User: What chemical problem does this site pose? The target is an HTH arsR-type domain-containing protein from unclassified Candidatus Omnitrophota, possibly just one domain of it.

Target: MEESCINFFRALSDITRQEILELLAEHERCVNELCREFENMTQPTISHHLQILKRCDLVRTHRKGKMIYYSINKKVLRNGFEGFIARFDIEILE

Starting minibinder, 94 residues: EEEEAFELLKGLSKEEREEAIEEIFRFMIRISFILFIAAAQSDEDGAEEAREFFKTTKKKLKRFAKRHGVENFEEALEEFEEAFKEALEEVEEQ

Advisor: The site is largely helical and mixes oily side chains with charged ones, so a binder has to cover the former while accommodating the latter. The binder's second helix lies across target F9, L12, F81 and F84 and reaches E22 and K74, while its first and third helices meet target F88. Structures and binding changes alike are computed for each variant, not measured.

User: Which direction does binding move with F6G and R30L?

Advisor: Sharply downward, in the prediction. In the parent, binder F6 in the first helix rests against target R87 and F88, while binder R30 in the second lies along target Q18 and forms a salt bridge with E22. Glycine removes the ring and leucine the charge. No reliable pose emerges, and either substitution could be responsible.

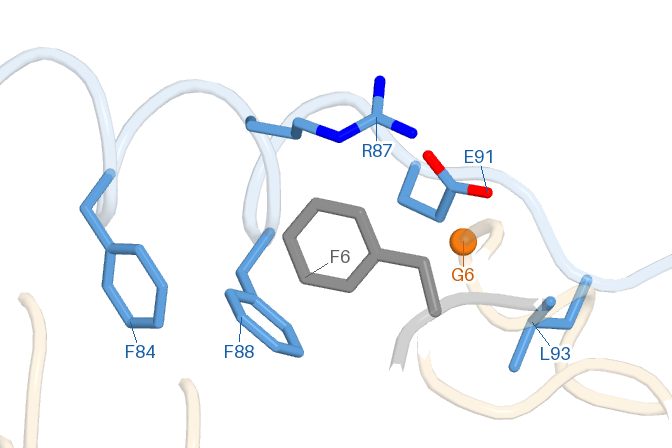
F6G laid onto the parent's pose near target R87 and F88, with the old side chain gray, the new one orange and target residues blue. The close-ups each come from a single predicted structure, whose polar contacts are dashed; the text counts only contacts that most of the models share.

User: Would F6E, F27Y and I37Y make the binder better?

Advisor: Probably not; it looks far worse, and the model cannot place it with confidence. Binder F27 originally sits among target F8, F9, L12 and F84, where a hydroxyl may be costly to bury. F6E trades a ring for a charge, and I37Y adds bulk beside target E22, A25 and E26. Their effects cannot be separated.

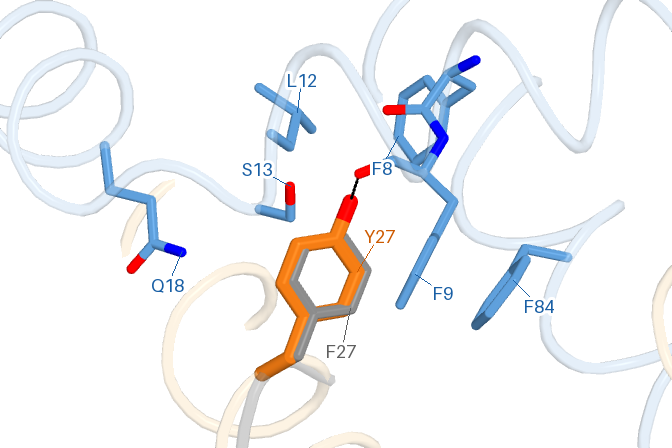
F27Y with target F8, F9, L12 and F84.

User: Should I prioritize F33K with A38E?

Advisor: No, predicted binding falls. Binder E38 turns alanine's simple contact with target K74 into a salt bridge, but K33 loses phenylalanine's hold on target E22. The pose shifts, and binder F27 leaves target F8 and F9. The new charge pair apparently does not compensate.

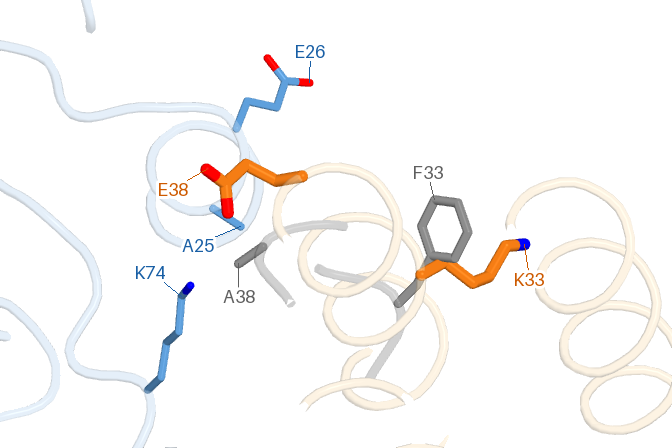
A38E and F33K near target A25, E26 and K74, with the old binder laid onto the new pose.

User: Do H68F and E90K give a better or a worse binder?

Advisor: A better one, as modelled. Binder H68 in the third helix only grazes target F88, whereas phenylalanine settles against it. Binder L8 also gains target F9 and F84. Position 90 makes no lasting contact before or after, so the nonpolar ring is the likelier cause, though it is not tested alone. Both substitutions enter the parent.

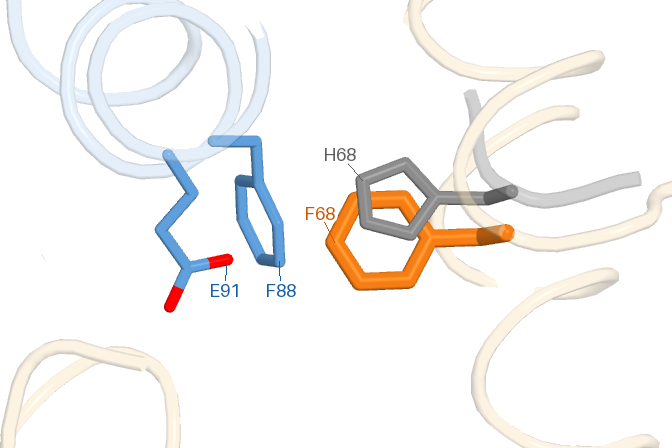
H68F with target F88 and E91.

User: Would I regret ordering E4D, L8E and L35R?

Advisor: Probably; binding is predicted to get much worse, with no dependable pose. Binder E4 only skims target R87, but L8 lies against target F9 and F84, and L35 against L77, R78 and F81. Putting charges into those two largely oily patches plausibly does the damage.

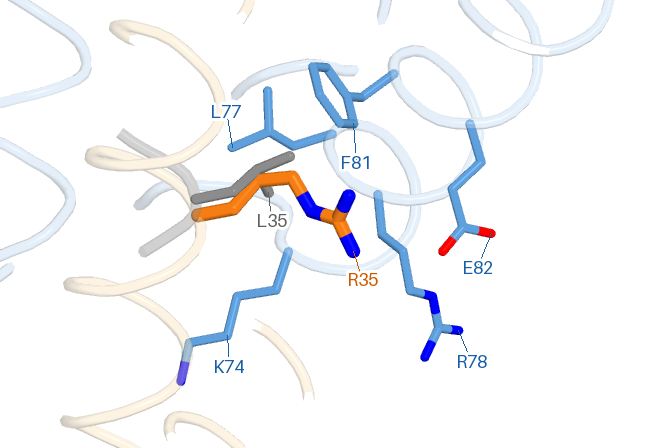
L35R with target L77, R78 and F81.

User: Which way does binding go with M28L, L35I and Q41Y?

Advisor: Upward, by the prediction. Each keeps its target partners: F81, F84 and I85 for binder position 28; L77, R78 and F81 for 35; and E26 for 41. Elsewhere, binder S32 gains target F81 and A38 gains I72. The second helix may fit more snugly, but no single substitution can claim the credit. All three carry forward.

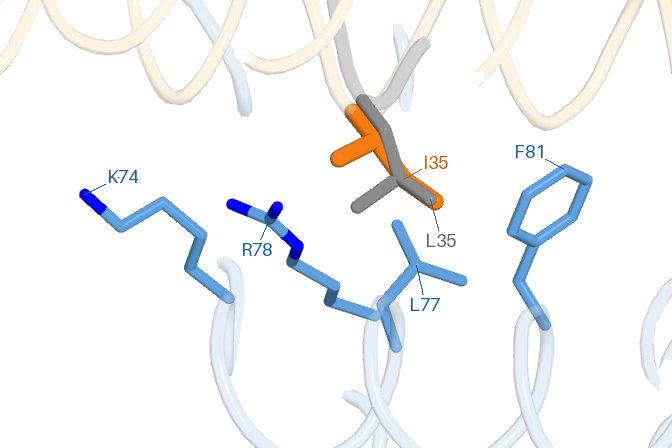
L35I with target L77, R78 and F81.

User: Would E1H and F33Y improve the binder?

Advisor: Probably, yes; predicted binding rises. Binder Y33 lies against target E22 as phenylalanine did, and its hydroxyl may suit that polar edge. E1H removes an acid that brushed target E2, and the histidine finds no stable partner. Binder I24 gains target F9, while R67 loses a salt bridge to D89. The contacts offer no clear explanation, but this design becomes the parent.

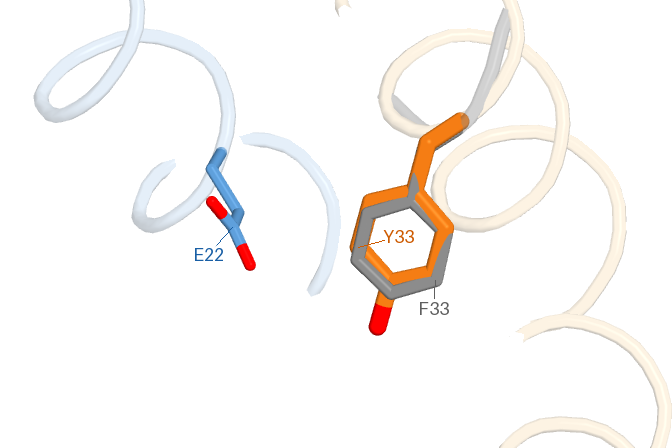
F33Y with target E22.

User: Is H1D with I31V and F64R worth prioritizing?

Advisor: No, modelled binding drops steeply. In the second helix, binder I31 touches target L12, L77 and F81, and the shorter valine loses L77. In the third, binder F64 rests on target F88, whereas arginine moves to I85 and forms a salt bridge with D89. Binder D1 stays clear of the target. Either lost nonpolar contact could matter.

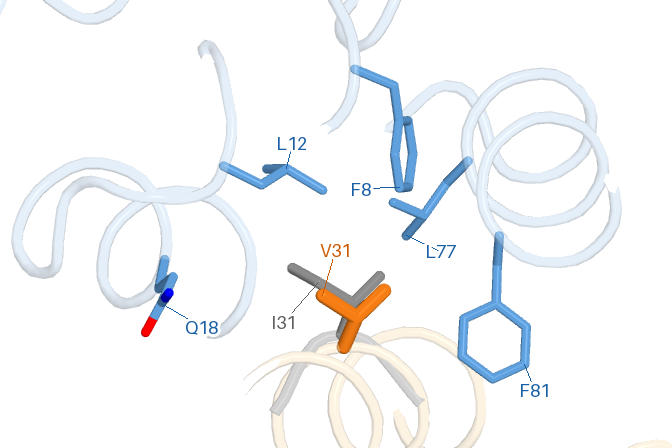
I31V with target L12, L77 and F81.

User: Is the binder better or worse with S32G and I35R?

Advisor: Much worse, in the model. Binder G32 nearly loses serine's contact with target F81, and glycine tends to weaken helices. Binder R35 keeps isoleucine's neighbours and pairs with target E82, but brings its positive charge close to R78. Both designs with arginine here fare badly, suggesting a poor fit, though each carries other substitutions.

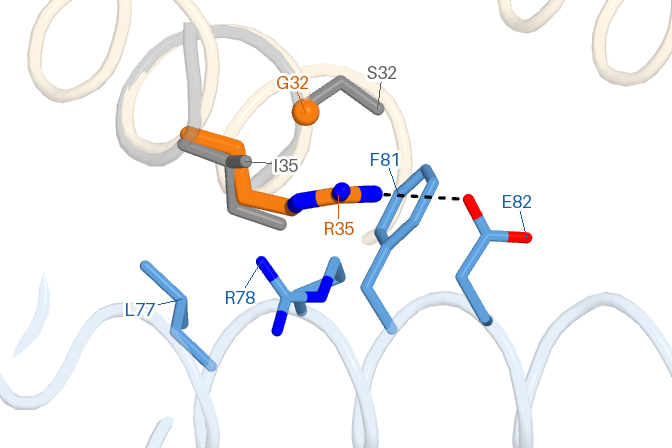
I35R and S32G with target L77, R78, F81 and E82.

User: Would I regret H1D and F64R without the valine?

Advisor: Probably; predicted binding still falls, though less steeply. Binder R64 again exchanges target F88 for I85 and D89, and D1 merely brushes target R10. The comparison also isolates I31V: in this background, removing one methyl group deepens the loss, presumably by leaving the pocket underfilled.

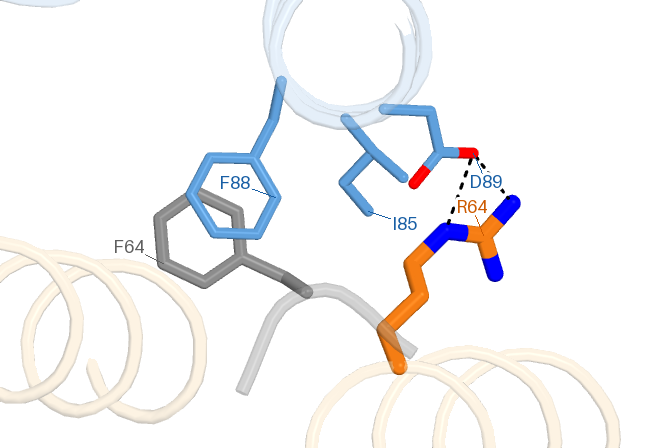
F64R with target I85, F88 and D89.

User: Where does binding go with R30N and E93A?

Advisor: Nowhere much; the prediction stays about flat, and the parent stands. Binder N30 gives up arginine's salt bridge with target E22 but hydrogen-bonds to Q18. Position 93 stays off the interface. That salt bridge therefore seems dispensable, at least when a polar side chain still engages Q18.

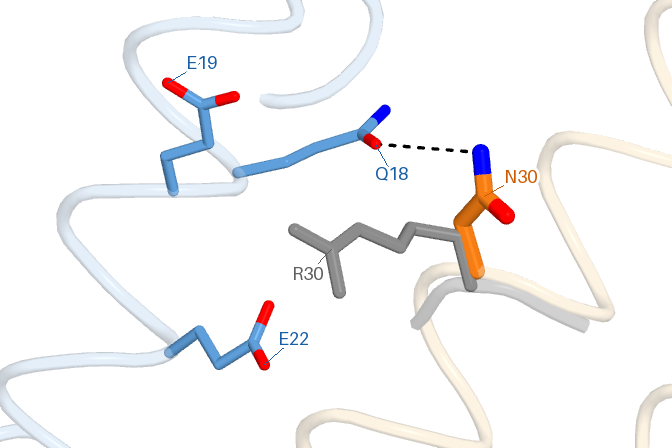
R30N with target Q18, E19 and E22.

User: Would A5L with F64R make it better?

Advisor: Probably not; it is predicted to be worse. In the first helix, binder A5 hardly reaches target R87 and F88, while leucine lies against F9 and F84. That looks chemically sensible, but binder R64 again leaves target F88 for I85 and D89. Any benefit from the leucine is too small to rescue the pair.

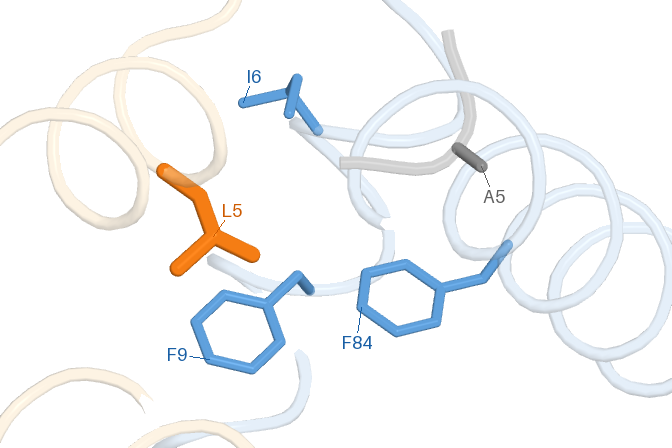
A5L near target I6, F9 and F84, with the old binder laid onto the new pose.

User: Should I put I31D with I37M high on my list?

Advisor: No, expected binding falls a long way. Binder D31 keeps target F81 but loses L12 and L77, and places a carboxylate in an oily pocket. Binder M37 only skims target A25 and E26, where isoleucine sat firmly on A25. Given the valine result, position 31 is the stronger suspect.

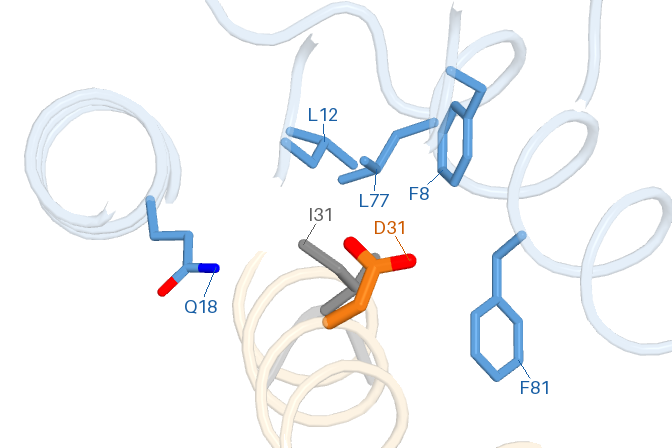
I31D with target L12, L77 and F81.

User: Do A47E and F64R help or hurt?

Advisor: They hurt, according to the model. Binder position 47 in the third helix has no persistent target contact as either residue. R64 makes the same exchange of target F88 for I85 and D89, and binder F25 picking up F88 does not appear to make up for it.

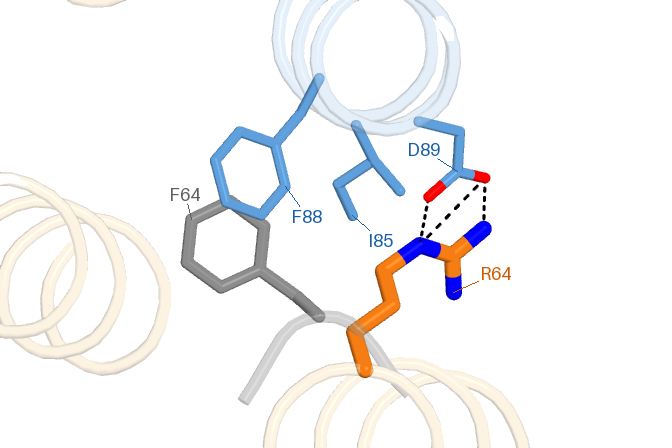
F64R with target I85, F88 and D89.

User: Is F64R with E82K an order I'd regret?

Advisor: Probably; computed binding weakens. Binder position 82 in the fourth helix stays away from the target, and R64 again bridges to target D89 in place of touching F88. With the loss recurring across different companions, the arginine is the likely cause. An exposed salt bridge competes with water and may be worth less than contact between rings.

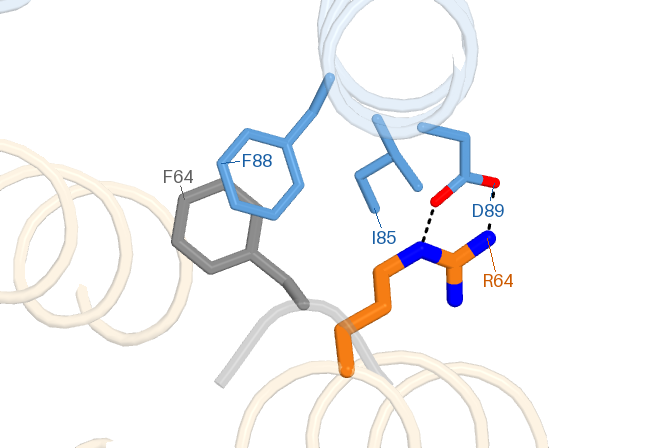
F64R beside target I85, F88 and D89.

User: Which direction do R30L and I34W take binding?

Advisor: Far downward in the prediction, with no trustworthy pose. Binder I34 fits against target Q18, L21 and E22, where tryptophan may be too large. Leucine at binder position 30 can neither pair with E22 nor hydrogen-bond to Q18. Both designs containing R30L lose their pose, but neither isolates it.

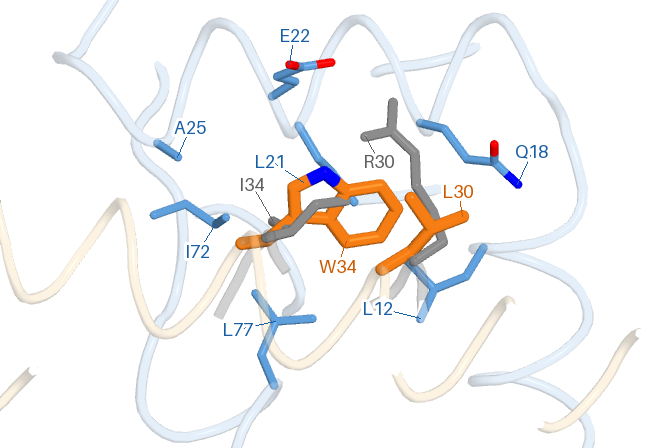
I34W and R30L with target Q18, L21 and E22.

User: Would L9I, I21V and S32A improve things?

Advisor: Probably not; predicted binding looks about unchanged, so the parent stays. Binder I9 picks up target F88, position 21 remains out of contact, and A32 touches target F81 as serine did. The serine hydroxyl seems unnecessary. Binder E7 loses target E2 and I6, as in many weaker designs, so that loss alone probably explains little.

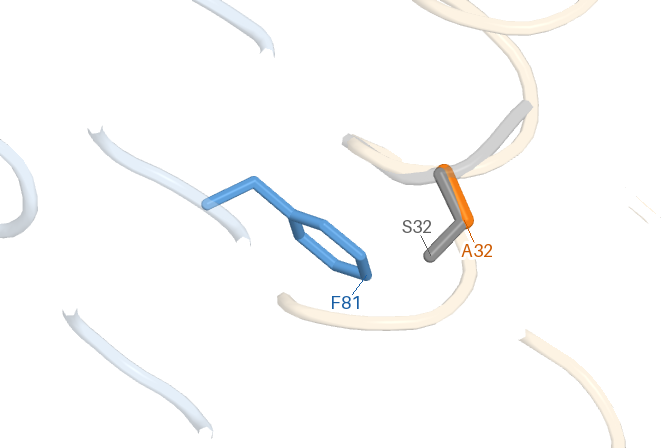
S32A with target F81.

User: Should I prioritize E7R, F27H and E52R?

Advisor: No, modelled binding declines. Binder H27 keeps target F9 and S13 and hydrogen-bonds to Q18, but loses phenylalanine's contacts with F8, L12 and F84. Binder R7 removes a like-charge approach to target E2, along with its contacts there and at I6. Position 52 stays off the interface. A smaller, polar ring in an oily pocket is the plausible culprit.

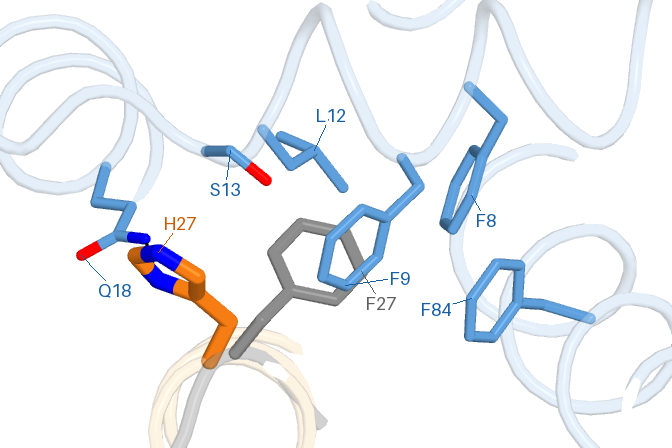
F27H with target F8, F9, L12, Q18 and F84.

User: Do S32W and F64I make a better or a worse binder?

Advisor: A worse one, as predicted. Binder W32 still touches target F81, and I64 keeps target F88 while adding I92, so the contacts do not explain the decline. Tryptophan may crowd a spot suited to small residues, or isoleucine may be a poor substitute for the ring.

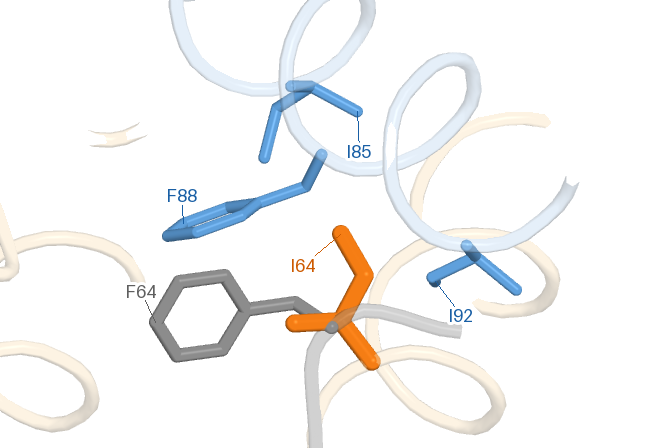
F64I with target I85, F88 and I92.

User: Which design comes out best overall?

Advisor: The one carrying E1H, M28L, F33Y, L35I, Q41Y, H68F and E90K. It has a confidently modelled interface and is predicted to bind far better than the start.

Final sequence: HEEEAFELLKGLSKEEREEAIEEIFRFLIRISYIIFIAAAYSDEDGAEEAREFFKTTKKKLKRFAKRFGVENFEEALEEFEEAFKEALEKVEEQ

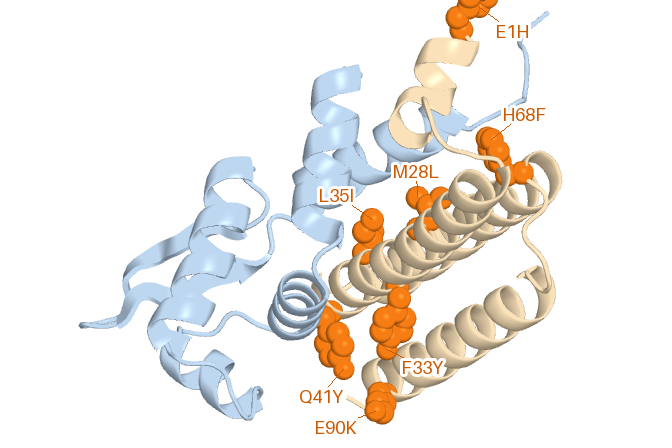
The whole final complex, with the target pale blue, the binder pale orange and side chains that differ from the start as orange spheres.

User: What does this target want from a binder?

Advisor: The predictions favor a closely fitted nonpolar core. Binder L8, I24 and F27 cover target F9 and F84, while L28, I31 and I35 surround target F81. Position 31 has the most direct evidence, with isoleucine preferred over valine. Phenylalanines at binder positions 64 and 68 suit target F88, and serine or alanine suits position 32.

At the polar edge, they favor arginine or asparagine at binder position 30 beside target Q18, a moderately sized I34, and rings at 33 and 41 against target E22 and E26.

They argue against charges at binder positions 8, 31 and 35, polar rings at 27, and glycine or tryptophan at 32, though these lessons come from combined substitutions. Above all, they discourage giving up nonpolar packing to gain a salt bridge.